Interviewer: The target is DUF2188 domain-containing protein: MSNKERKIYHVTKDGDQWKVKSPSNQRASGRHEKKQQAIEQARDLAKSQDFSQVIVHGLDGRIQNEWTYGKDPYPPKG

The starting antibody Fv, numbered sequentially along each chain, is: VH: QVQLVQSGSEVKKPGASVTVSCKASGYTVTNNAIHWVRQAPGQGLEWIGWIYLADDFVNYGQKFEDRVSMTRETSISTAYMELRSLRSDDTAVYYCLTYPVERDRLEDYWGQGTLVTVSS VL: DIQMTQSPSTLSASVGDRVTITCRASQTVNGELAWYQQKPGKAPNILIYKASNLANGVPARFSGGGSGTEFTLTISGLQPDDFATYYCQQEDSLPLTFGQGTKVEIK

Computed backbone of the complex, before any changes:
Amino acid sequence: MSNKERKIYHVTKDGDQWKVKSPSNQRASGRHEKKQQAIEQARDLAKSQDFSQVIVHGLDGRIQNEWTYGKDPYPPKG
Amino acid sequence: QVQLVQSGSEVKKPGASVTVSCKASGYTVTNNAIHWVRQAPGQGLEWIGWIYLADDFVNYGQKFEDRVSMTRETSISTAYMELRSLRSDDTAVYYCLTYPVERDRLEDYWGQGTLVTVSS
Amino acid sequence: DIQMTQSPSTLSASVGDRVTITCRASQTVNGELAWYQQKPGKAPNILIYKASNLANGVPARFSGGGSGTEFTLTISGLQPDDFATYYCQQEDSLPLTFGQGTKVEIK
């Protein structure tokens, strides 16, 4: 059950800052003045996980950048 | 051929809740966001929020934050929007939409809309 | 909230005309502006994103311009398919907000 869900760190703009957050965490992992700083933290956190992603969102939710780390135990079909 | 299919229209009384579903087919949207937008009769568009379908990450408009819940069922590629404590000014067509990942140019896919009527 | 104000609210034009719709934001939106077209009884569809980029499948007669707080949608050589309502939307700040719409009608 739980091994079908990857850990996703979402990078979003929150006011004048950039927030790193995963829904599985109660609190944000970090807040940064610059987008690149948030991305760097998110990628570092993701690399410590068995299977993870970093998703950078525009305010409309559209994916601007993404990275995948580790091996998907259940790869998408097709 | 991406297609978003929404649940049917609803008639509700003030104080009730409504849930609108949005099922994706022809495209895997699990690695993407679903937005919800509404349009009151004869009026313009109003953004409600979005949910990322791979997990429960949500982003709600402040106006709706205390009354809306967005959820997903990844196994059937379906997003849900619940709006609680309905009032007559919530009468609108509710749309879901998504923006597939694109290398060249942006495109959007919208559901057909769900009319929610709130009346005594 | 960023207020988006479109002008005109309604515009009458003939096939072949060049029409321009204006969208003004209450503060700078840093070029994060989209335009949507909506026909009666249908969902909207995107025309322009990031102020001037044509969305996929959108005819070249549509163009977007402007910066800061002032943006335009121009239709060069209006076609019968273009009689619709047009909305701008800013994507720079939450909540995402739309203009009130501009209805383009046949003269």
């Amino acid at each position: 059950m739980s091994n079908k869900e990857r850990k996703i760190y979402h990078v979003t703009k929150d006011g004048d800052q950039w927030k790193v957050k995963s829904p599985s965490n109660q609190r944000a992992s970090g807040r940064h003045e610059k987008k690149q700083q948030a991305i760097e933290q998110a990628r570092d956190l993701a690399k410590s996980q068995d299977f993870s992603q970093v998703i950078v969102h525009g305010l409309d939710g559209r994916i601007q950048n993404e990275w995948t780390y580790g091996k998907d135990p259940y790869p998408p079909k097709g | 051929q991406v297609q978003l299919v929404q649940s049917g229209s609803e008639v509700k009384k003030p104080g009730a809740s409504v849930t609108v579903s949005c099922k994706a087919s022809g495209y895997t949207v699990t690695n993407n966001a679903i937005h919800w937008v509404r349009q009151a009769p004869g009026q313009g568009l109003e953004w409600i929020g979005w949910i990322y379908l791979a997990d429960d990450f949500v982003n709600y408009g402040q106006k709706f934050e205390d009354r809306v819940s967005m959820t997903r069922e990844t196994s059937i590629s379906t997003a849900y929007m619940e709006l609680r404590s309905l009032r007559s000014d919530d009468t609108a067509v509710y749309y879901c939409l998504t923006y597939p990942v694109e290398r060249d140019r942006l495109e959007d896919y919208w559901g057909q809309g769900t009319l929610v009527t709130v009346s005594s | 909230d960023i207020q988006m104000t479109q002008s005109p609210s309604t515009l009458s034009a003939s096939v072949g005309d060049r029409v321009t719709i204006t969208c003004r934001a209450s503060q700078t939106v840093n070029g994060e502006l989209a335009w949507y077209q909506q026909k009666p009884g249908k969902a909207p569809n995107i025309l322009i994103y990031k102020a001037s980029n044509l969305a996929n499948g959108v005819p070249a007669r549509f163009s977007g311009g402007g910066s800061g707080t002032e943006f335009t949608l121009t239709i060069s050589g209006l076609q019968p398919d273009d009689f619709a309502t047009y909305y701008c939307q800013q994507e720079d700040s939450l909540p995402l907000t739309f203009g009130q719409g501009t209805k383009v009608e046949i003269k």

Designer: All structures and binding outcomes here are computed predictions, not measurements.

Interviewer: How do heavy-chain Y52F and light-chain S93N affect the thermodynamic favourability of binding?

Designer: It is predicted to go up. Heavy-chain F52, in CDR-H2, sheds a hydroxyl but keeps its ring against target H10, I55, H57 and I63, which may suit that partly hydrophobic patch. Light-chain position 93, in CDR-L3, only grazes target L59 either way. Neither change can take sole credit, and both carry forward into the parent, the best design so far.

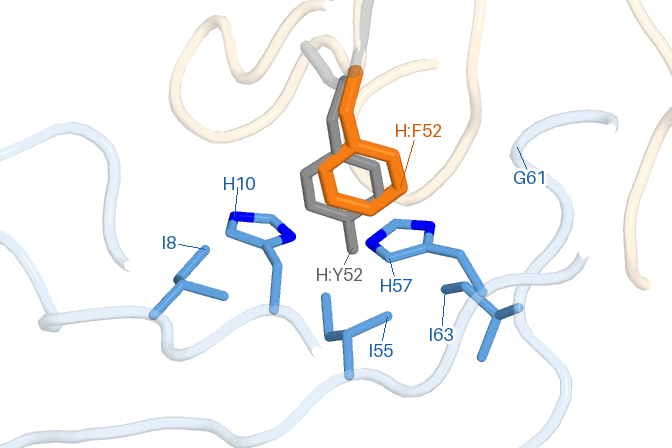
Heavy-chain Y52F near target H10, I55, H57 and I63, with the old side chain gray, the new one orange and target residues blue. Here and below, any dashes link polar atoms that lie close in one sampled model; the discussion ignores those that don't recur across predictions.

Interviewer: Tell me if heavy-chain D55P with light-chain N93Q compromises binding.

Designer: Yes, predicted binding is severely compromised. Heavy-chain D55, in CDR-H2, hydrogen-bonds to target H10 and rests against I8, H10 and P23, while light-chain N93 hardly reaches target L59. The variant cannot be placed reliably. Proline cannot offer that side-chain hydrogen bond and constrains the backbone, a plausible but unisolated cause.

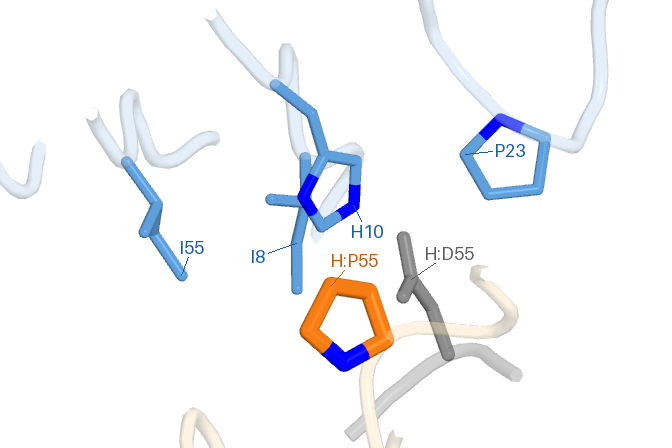
Heavy-chain D55P overlaid on the parent's pose, near target I8, H10 and P23.

Interviewer: I need a binder at least as good as the parent. Does heavy-chain F52L plus F57Y clear that bar?

Designer: No, it is predicted to fall short. Heavy-chain L52 keeps target H10 and H57 but loses I55 and I63. Heavy-chain position 57, also in CDR-H2, keeps target T12 but trades H10, K21 and P23 for K13 and D14, hydrogen-bonding to the K13 backbone. The pose shifts, and heavy-chain D55 loses target I8 and H10. New packing by heavy-chain N31 and W50 apparently fails to compensate.

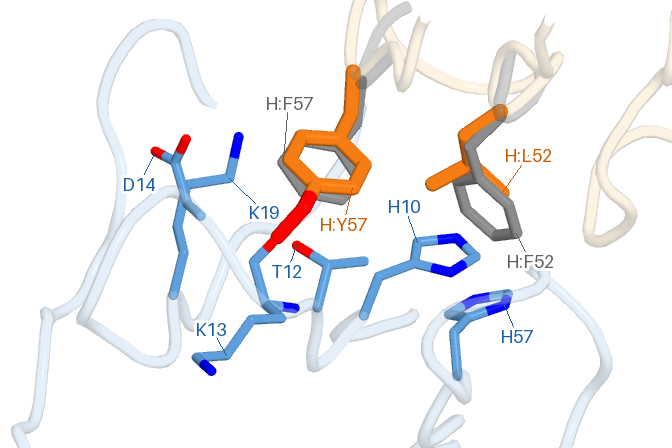
Heavy-chain F52L and F57Y near target H10, T12, K13, D14 and H57, with the parent overlaid on the new pose.

Interviewer: Is binding impaired by heavy-chain A33K?

Designer: Yes, greatly impaired in the prediction. This CDR-H1 alanine lies against target G61. No dependable pose emerges with lysine, but I infer that a long, charged side chain fits poorly so close to the target's backbone.

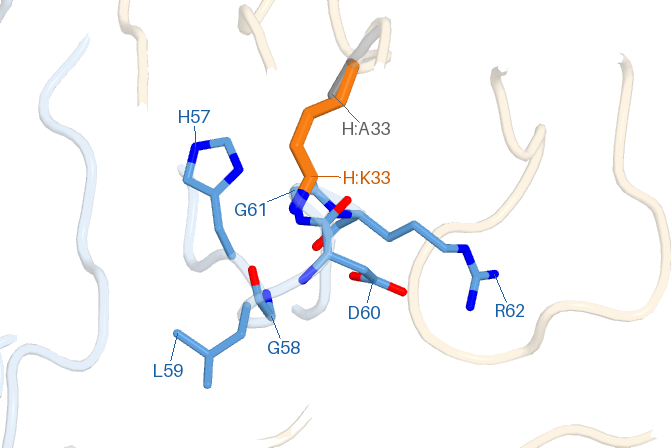
Heavy-chain A33K overlaid on the parent's pose, beside target H57 through R62.

Interviewer: What happens to the favourability of binding with heavy-chain D55K and light-chain L94I?

Designer: It is computed to go down. In the parent, heavy-chain D55 bonds to target H10, and light-chain L94, in CDR-L3, leans on target L59. The variant's placement is uncertain. Reversing the charge could spoil the histidine interaction, though this trial cannot separate the changes.

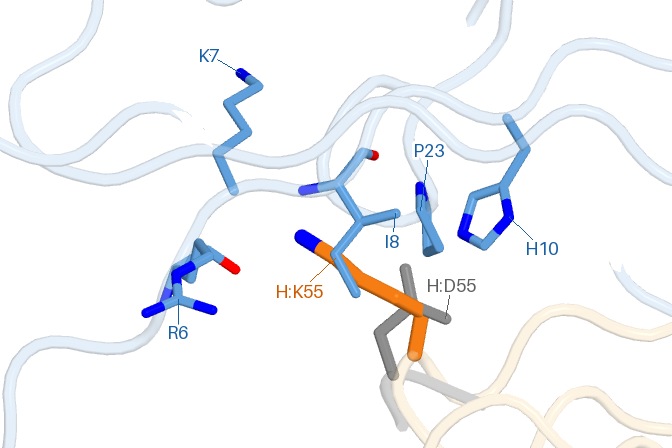
Heavy-chain D55K overlaid on the parent's pose, near target R6, K7, I8, H10 and P23.

Interviewer: Tell me if light-chain E91T compromises binding.

Designer: No, modelled binding stays about the same. This CDR-L3 glutamate sits near target D60, another negative charge. Threonine removes that pairing but only brushes target L59, while light-chain D92 gains a salt bridge to target K13. These seemingly helpful shifts bring no clear gain, so the parent stays.

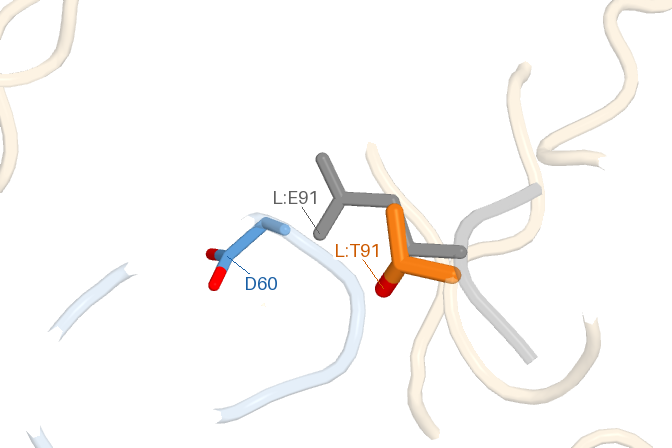
Light-chain E91T beside target D60.

Interviewer: Does heavy-chain N31R at least match the parent?

Designer: Yes, and it is predicted to surpass it. The CDR-H1 asparagine rests on target I63. Arginine keeps that contact and adds a salt bridge to target E66, so its reach and positive charge probably explain the gain. It joins the parent.

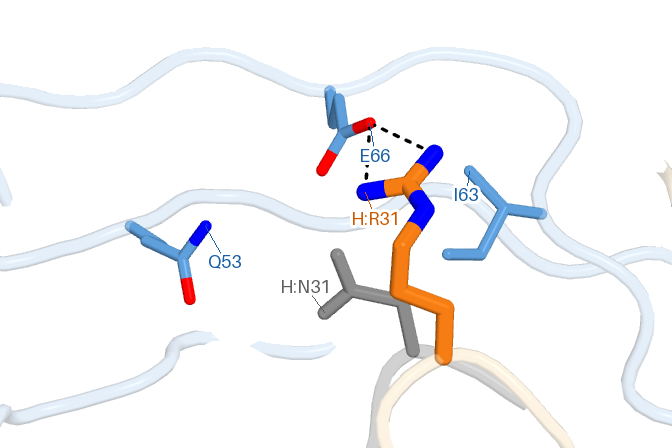
Heavy-chain N31R near target Q53, I63 and E66.

Interviewer: Is binding impaired by heavy-chain R31L?

Designer: Yes, it is expected to weaken. Leucine cannot form the salt bridge to target E66 and scarcely meets I63. Hydrophobicity alone seems a poor substitute for arginine's length and charge.

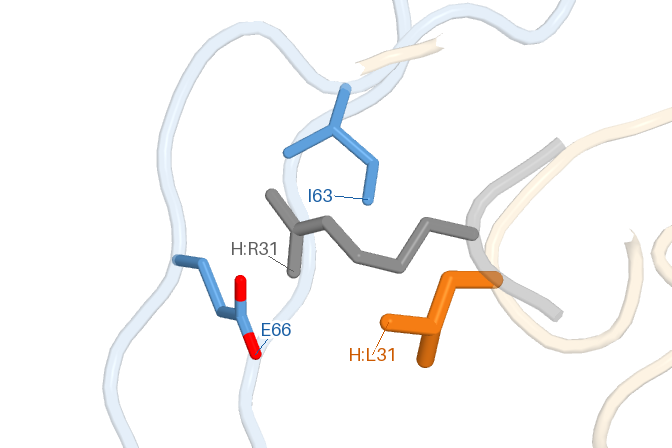
Heavy-chain R31L near target I63 and E66.

Interviewer: How does light-chain L94I affect the favourability of binding?

Designer: It is essentially unaffected in the prediction. Both isomers sit against target L59, suggesting that this hydrophobic contact tolerates different branching. The parent keeps leucine. This also points toward heavy-chain D55K as the problem in the earlier pair, although the parent has since changed.

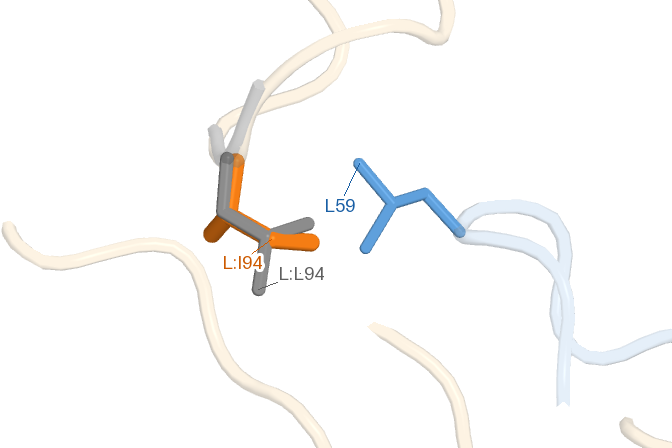
Light-chain L94I beside target L59.

Interviewer: Tell me if heavy-chain R31G compromises binding.

Designer: Yes, predicted binding is compromised. Without a side chain, glycine loses the bridge to target E66 and nearly all contact with I63. Leucine gives up the same interactions, which strengthens the case that they matter.

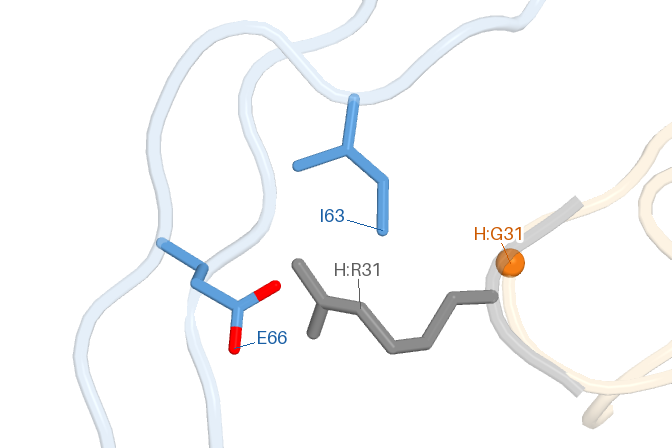
Heavy-chain R31G near target I63 and E66.

Interviewer: Does light-chain L96F clear the bar the parent sets?

Designer: Yes, it roughly matches it in predicted binding. This CDR-L3 leucine contacts target L59. The larger ring reaches target D60 too, but heavy-chain W50 loses its contact with target H57. Gain and loss may cancel, and leucine stays.

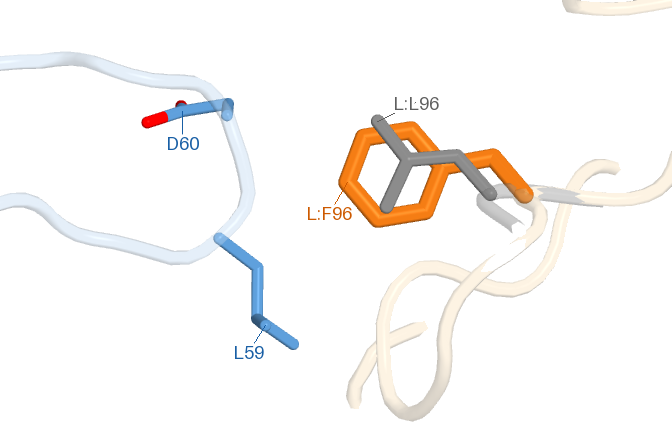
Light-chain L96F beside target L59 and D60.

Interviewer: Is binding impaired by heavy-chain P100L?

Designer: Not at all; it is predicted to be enhanced. Neither residue at this CDR-H3 position touches the target consistently, so direct contacts don't explain it. Elsewhere, heavy-chain F57 gains packing against target H57, and heavy-chain Y99 against target D60. Replacing the rigid proline may let the loops settle differently. The change carries forward.

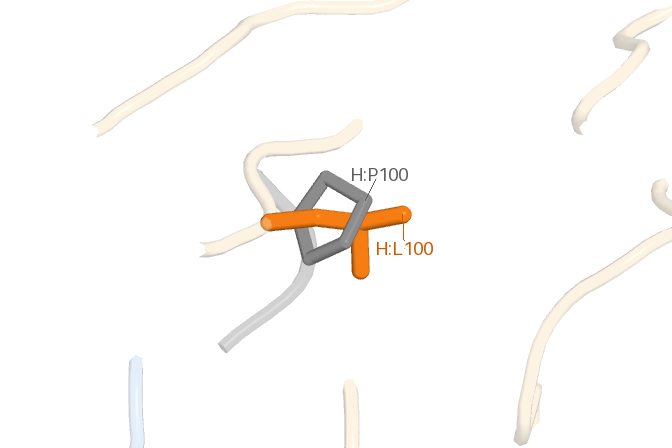
Heavy-chain P100L, with no target residue close enough to be drawn.

Interviewer: How does the favourability of binding respond to heavy-chain R31K and F52L together?

Designer: It drops sharply in the prediction. In the parent, heavy-chain R31 engages target I63 and E66, and heavy-chain F52 covers target H10, I55, H57 and I63. The variant has no trustworthy pose. Lysine keeps the charge with less reach, and leucine lacks the ring's broad face. F52L now appears in two losing pairs, which is suggestive but doesn't isolate it.

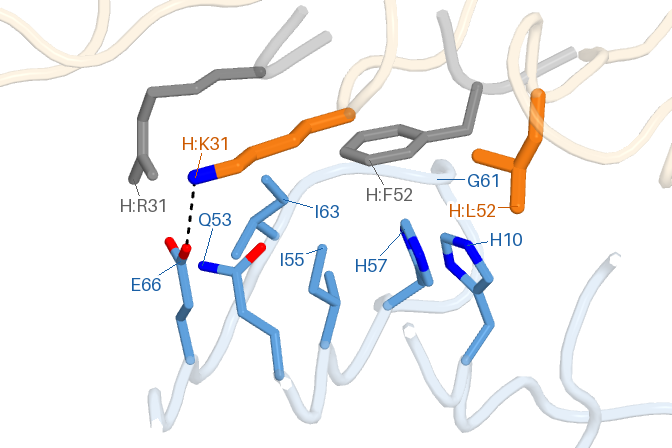
Heavy-chain R31K and F52L near target H10, I55, H57, I63 and E66.

Interviewer: Tell me if heavy-chain A33R with light-chain L94V compromises binding.

Designer: Yes, modelled binding suffers badly. Heavy-chain R33 keeps alanine's contact with target G61, adds H57 and hydrogen-bonds to the G58 backbone. Light-chain E91 and L96 also gain packing. However, heavy-chain R31 and F52 both lose target I63, heavy-chain W50 loses target G61, and the shorter light-chain V94 almost lets go of target L59. Arginine's bulk may disturb its neighbours, though valine could share the blame.

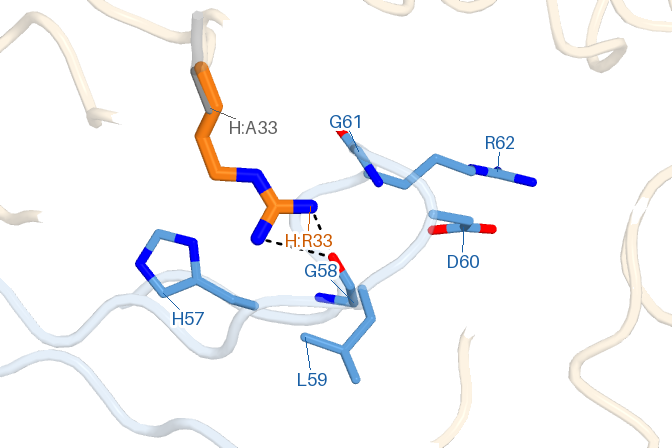
Heavy-chain A33R beside target H57 through R62.

Interviewer: Is the heavy-chain D55F variant at least as good as the parent?

Designer: No, it is predicted to fall far short. Its pose is too uncertain to read contacts from. Phenylalanine might seem suited to target I8 and P23, but it is much bulkier than aspartate and cannot replace the hydrogen bond to target H10.

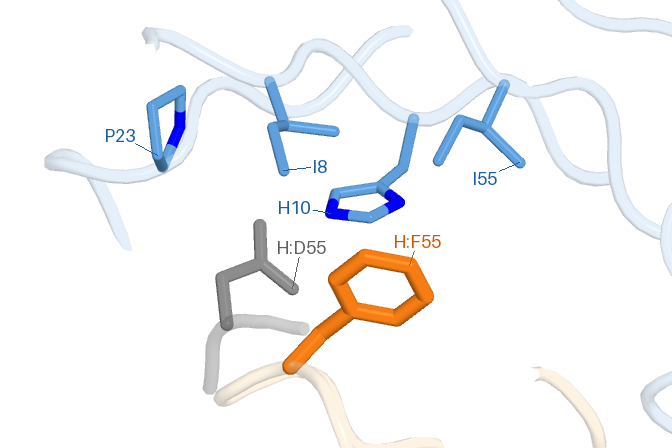
Heavy-chain D55F near target I8, H10, P23 and I55.

Interviewer: Is binding impaired by heavy-chain D55N?

Designer: Yes, the computed loss is large. Asparagine retains the hydrogen bond to target H10 and the contact with P23, yet loses packing against I8 and H10. A hydrogen bond alone therefore seems insufficient. Every replacement tried here removes the negative charge, so I infer that aspartate's charge and fit both matter.

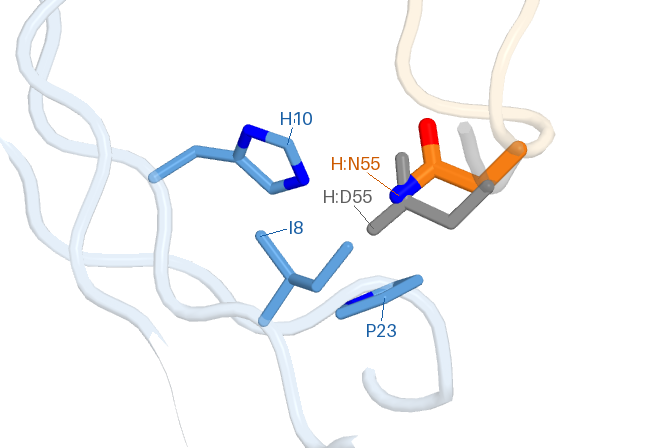
Heavy-chain D55N near target I8, H10 and P23.

Interviewer: What do heavy-chain R31L and L106P do to the favourability of binding?

Designer: It is predicted to fall steeply. Heavy-chain L31 again loses target E66 and most contact with I63. In CDR-H3, proline only skims target R62, where leucine packs. Heavy-chain F57 also loses target H57, and light-chain D92 loses its backbone hydrogen bond to target K13. R31L alone costs less on an earlier parent, so proline probably adds damage.

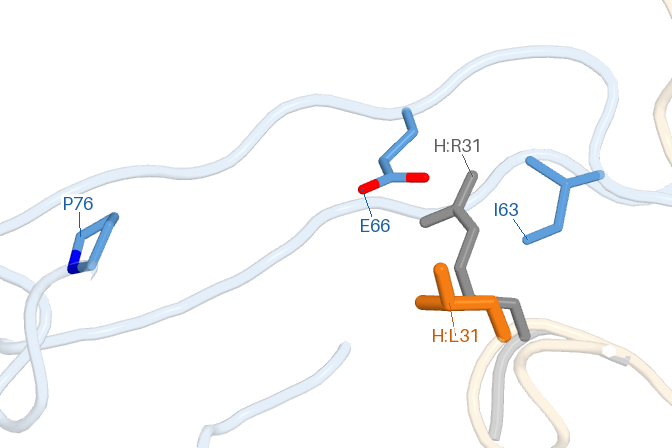
Heavy-chain R31L near target I63, E66 and P76.

Interviewer: Tell me if light-chain E91L compromises binding.

Designer: It doesn't; it strengthens predicted binding. Leucine removes the negative charge near target D60 and packs against that residue, while light-chain L96 regains contact with target L59. Threonine also removes the charge without a clear benefit, so the added packing probably matters. This change is kept.

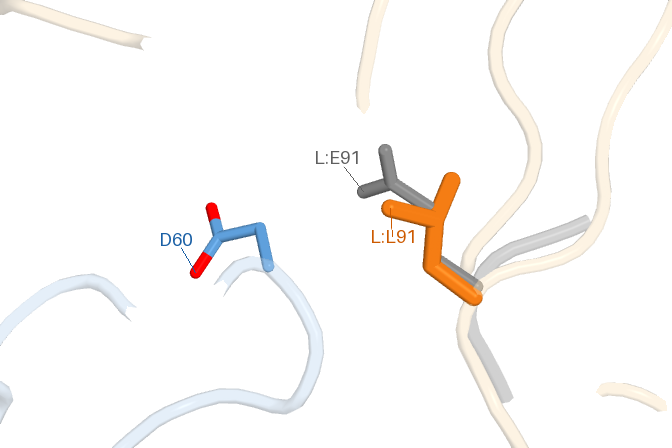
Light-chain E91L beside target D60.

Interviewer: Which design is best overall?

Designer: The one combining heavy-chain N31R, Y52F and P100L with light-chain E91L and S93N. It is predicted to bind far better than the start, with a confidently modelled interface.

Its sequence is: VH: QVQLVQSGSEVKKPGASVTVSCKASGYTVTRNAIHWVRQAPGQGLEWIGWIFLADDFVNYGQKFEDRVSMTRETSISTAYMELRSLRSDDTAVYYCLTYLVERDRLEDYWGQGTLVTVSS VL: DIQMTQSPSTLSASVGDRVTITCRASQTVNGELAWYQQKPGKAPNILIYKASNLANGVPARFSGGGSGTEFTLTISGLQPDDFATYYCQQLDNLPLTFGQGTKVEIK

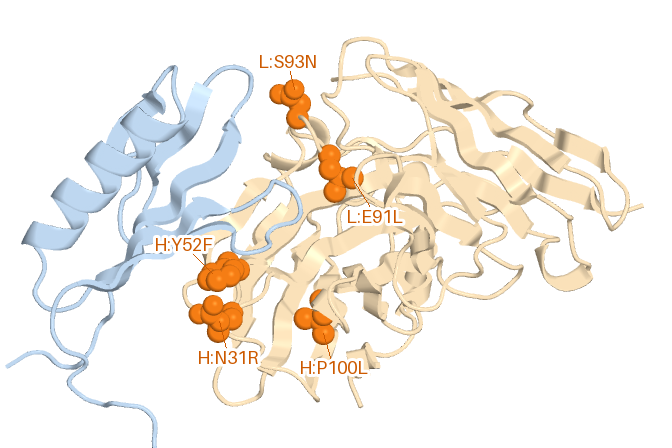
The final complex, with the target pale blue, the binder pale orange and side chains that differ from the start as orange spheres.

Interviewer: What does this target want from a binder?

Designer: Along the target's strands, the predictions favour arginine at heavy-chain 31, reaching target I63 and E66, and aspartate at heavy-chain 55, bonding to target H10. Phenylalanines at heavy-chain 52 and 57 cover the surface around target H10 and H57, though the evidence for them comes from paired changes.

Around the target's L59 to R62 loop, they favour a small residue at heavy-chain 33, leucine at light-chain 91, and hydrophobic side chains at light-chain 94 and 96, where isoleucine and phenylalanine respectively are tolerated. Heavy-chain H35 and W50 hydrogen-bond to that loop's backbone, heavy-chain Y99 and L106 meet target R62, and light-chain D92 pairs with target K13, although no trial isolates these. Leucine at heavy-chain 100 appears to help indirectly.

The predictions argue against replacing heavy-chain D55, even with asparagine, placing long, positive side chains at heavy-chain 33, or surrendering the bridge to target E66. More tentatively, they disfavour leucine at heavy-chain 52 and proline at heavy-chain 106.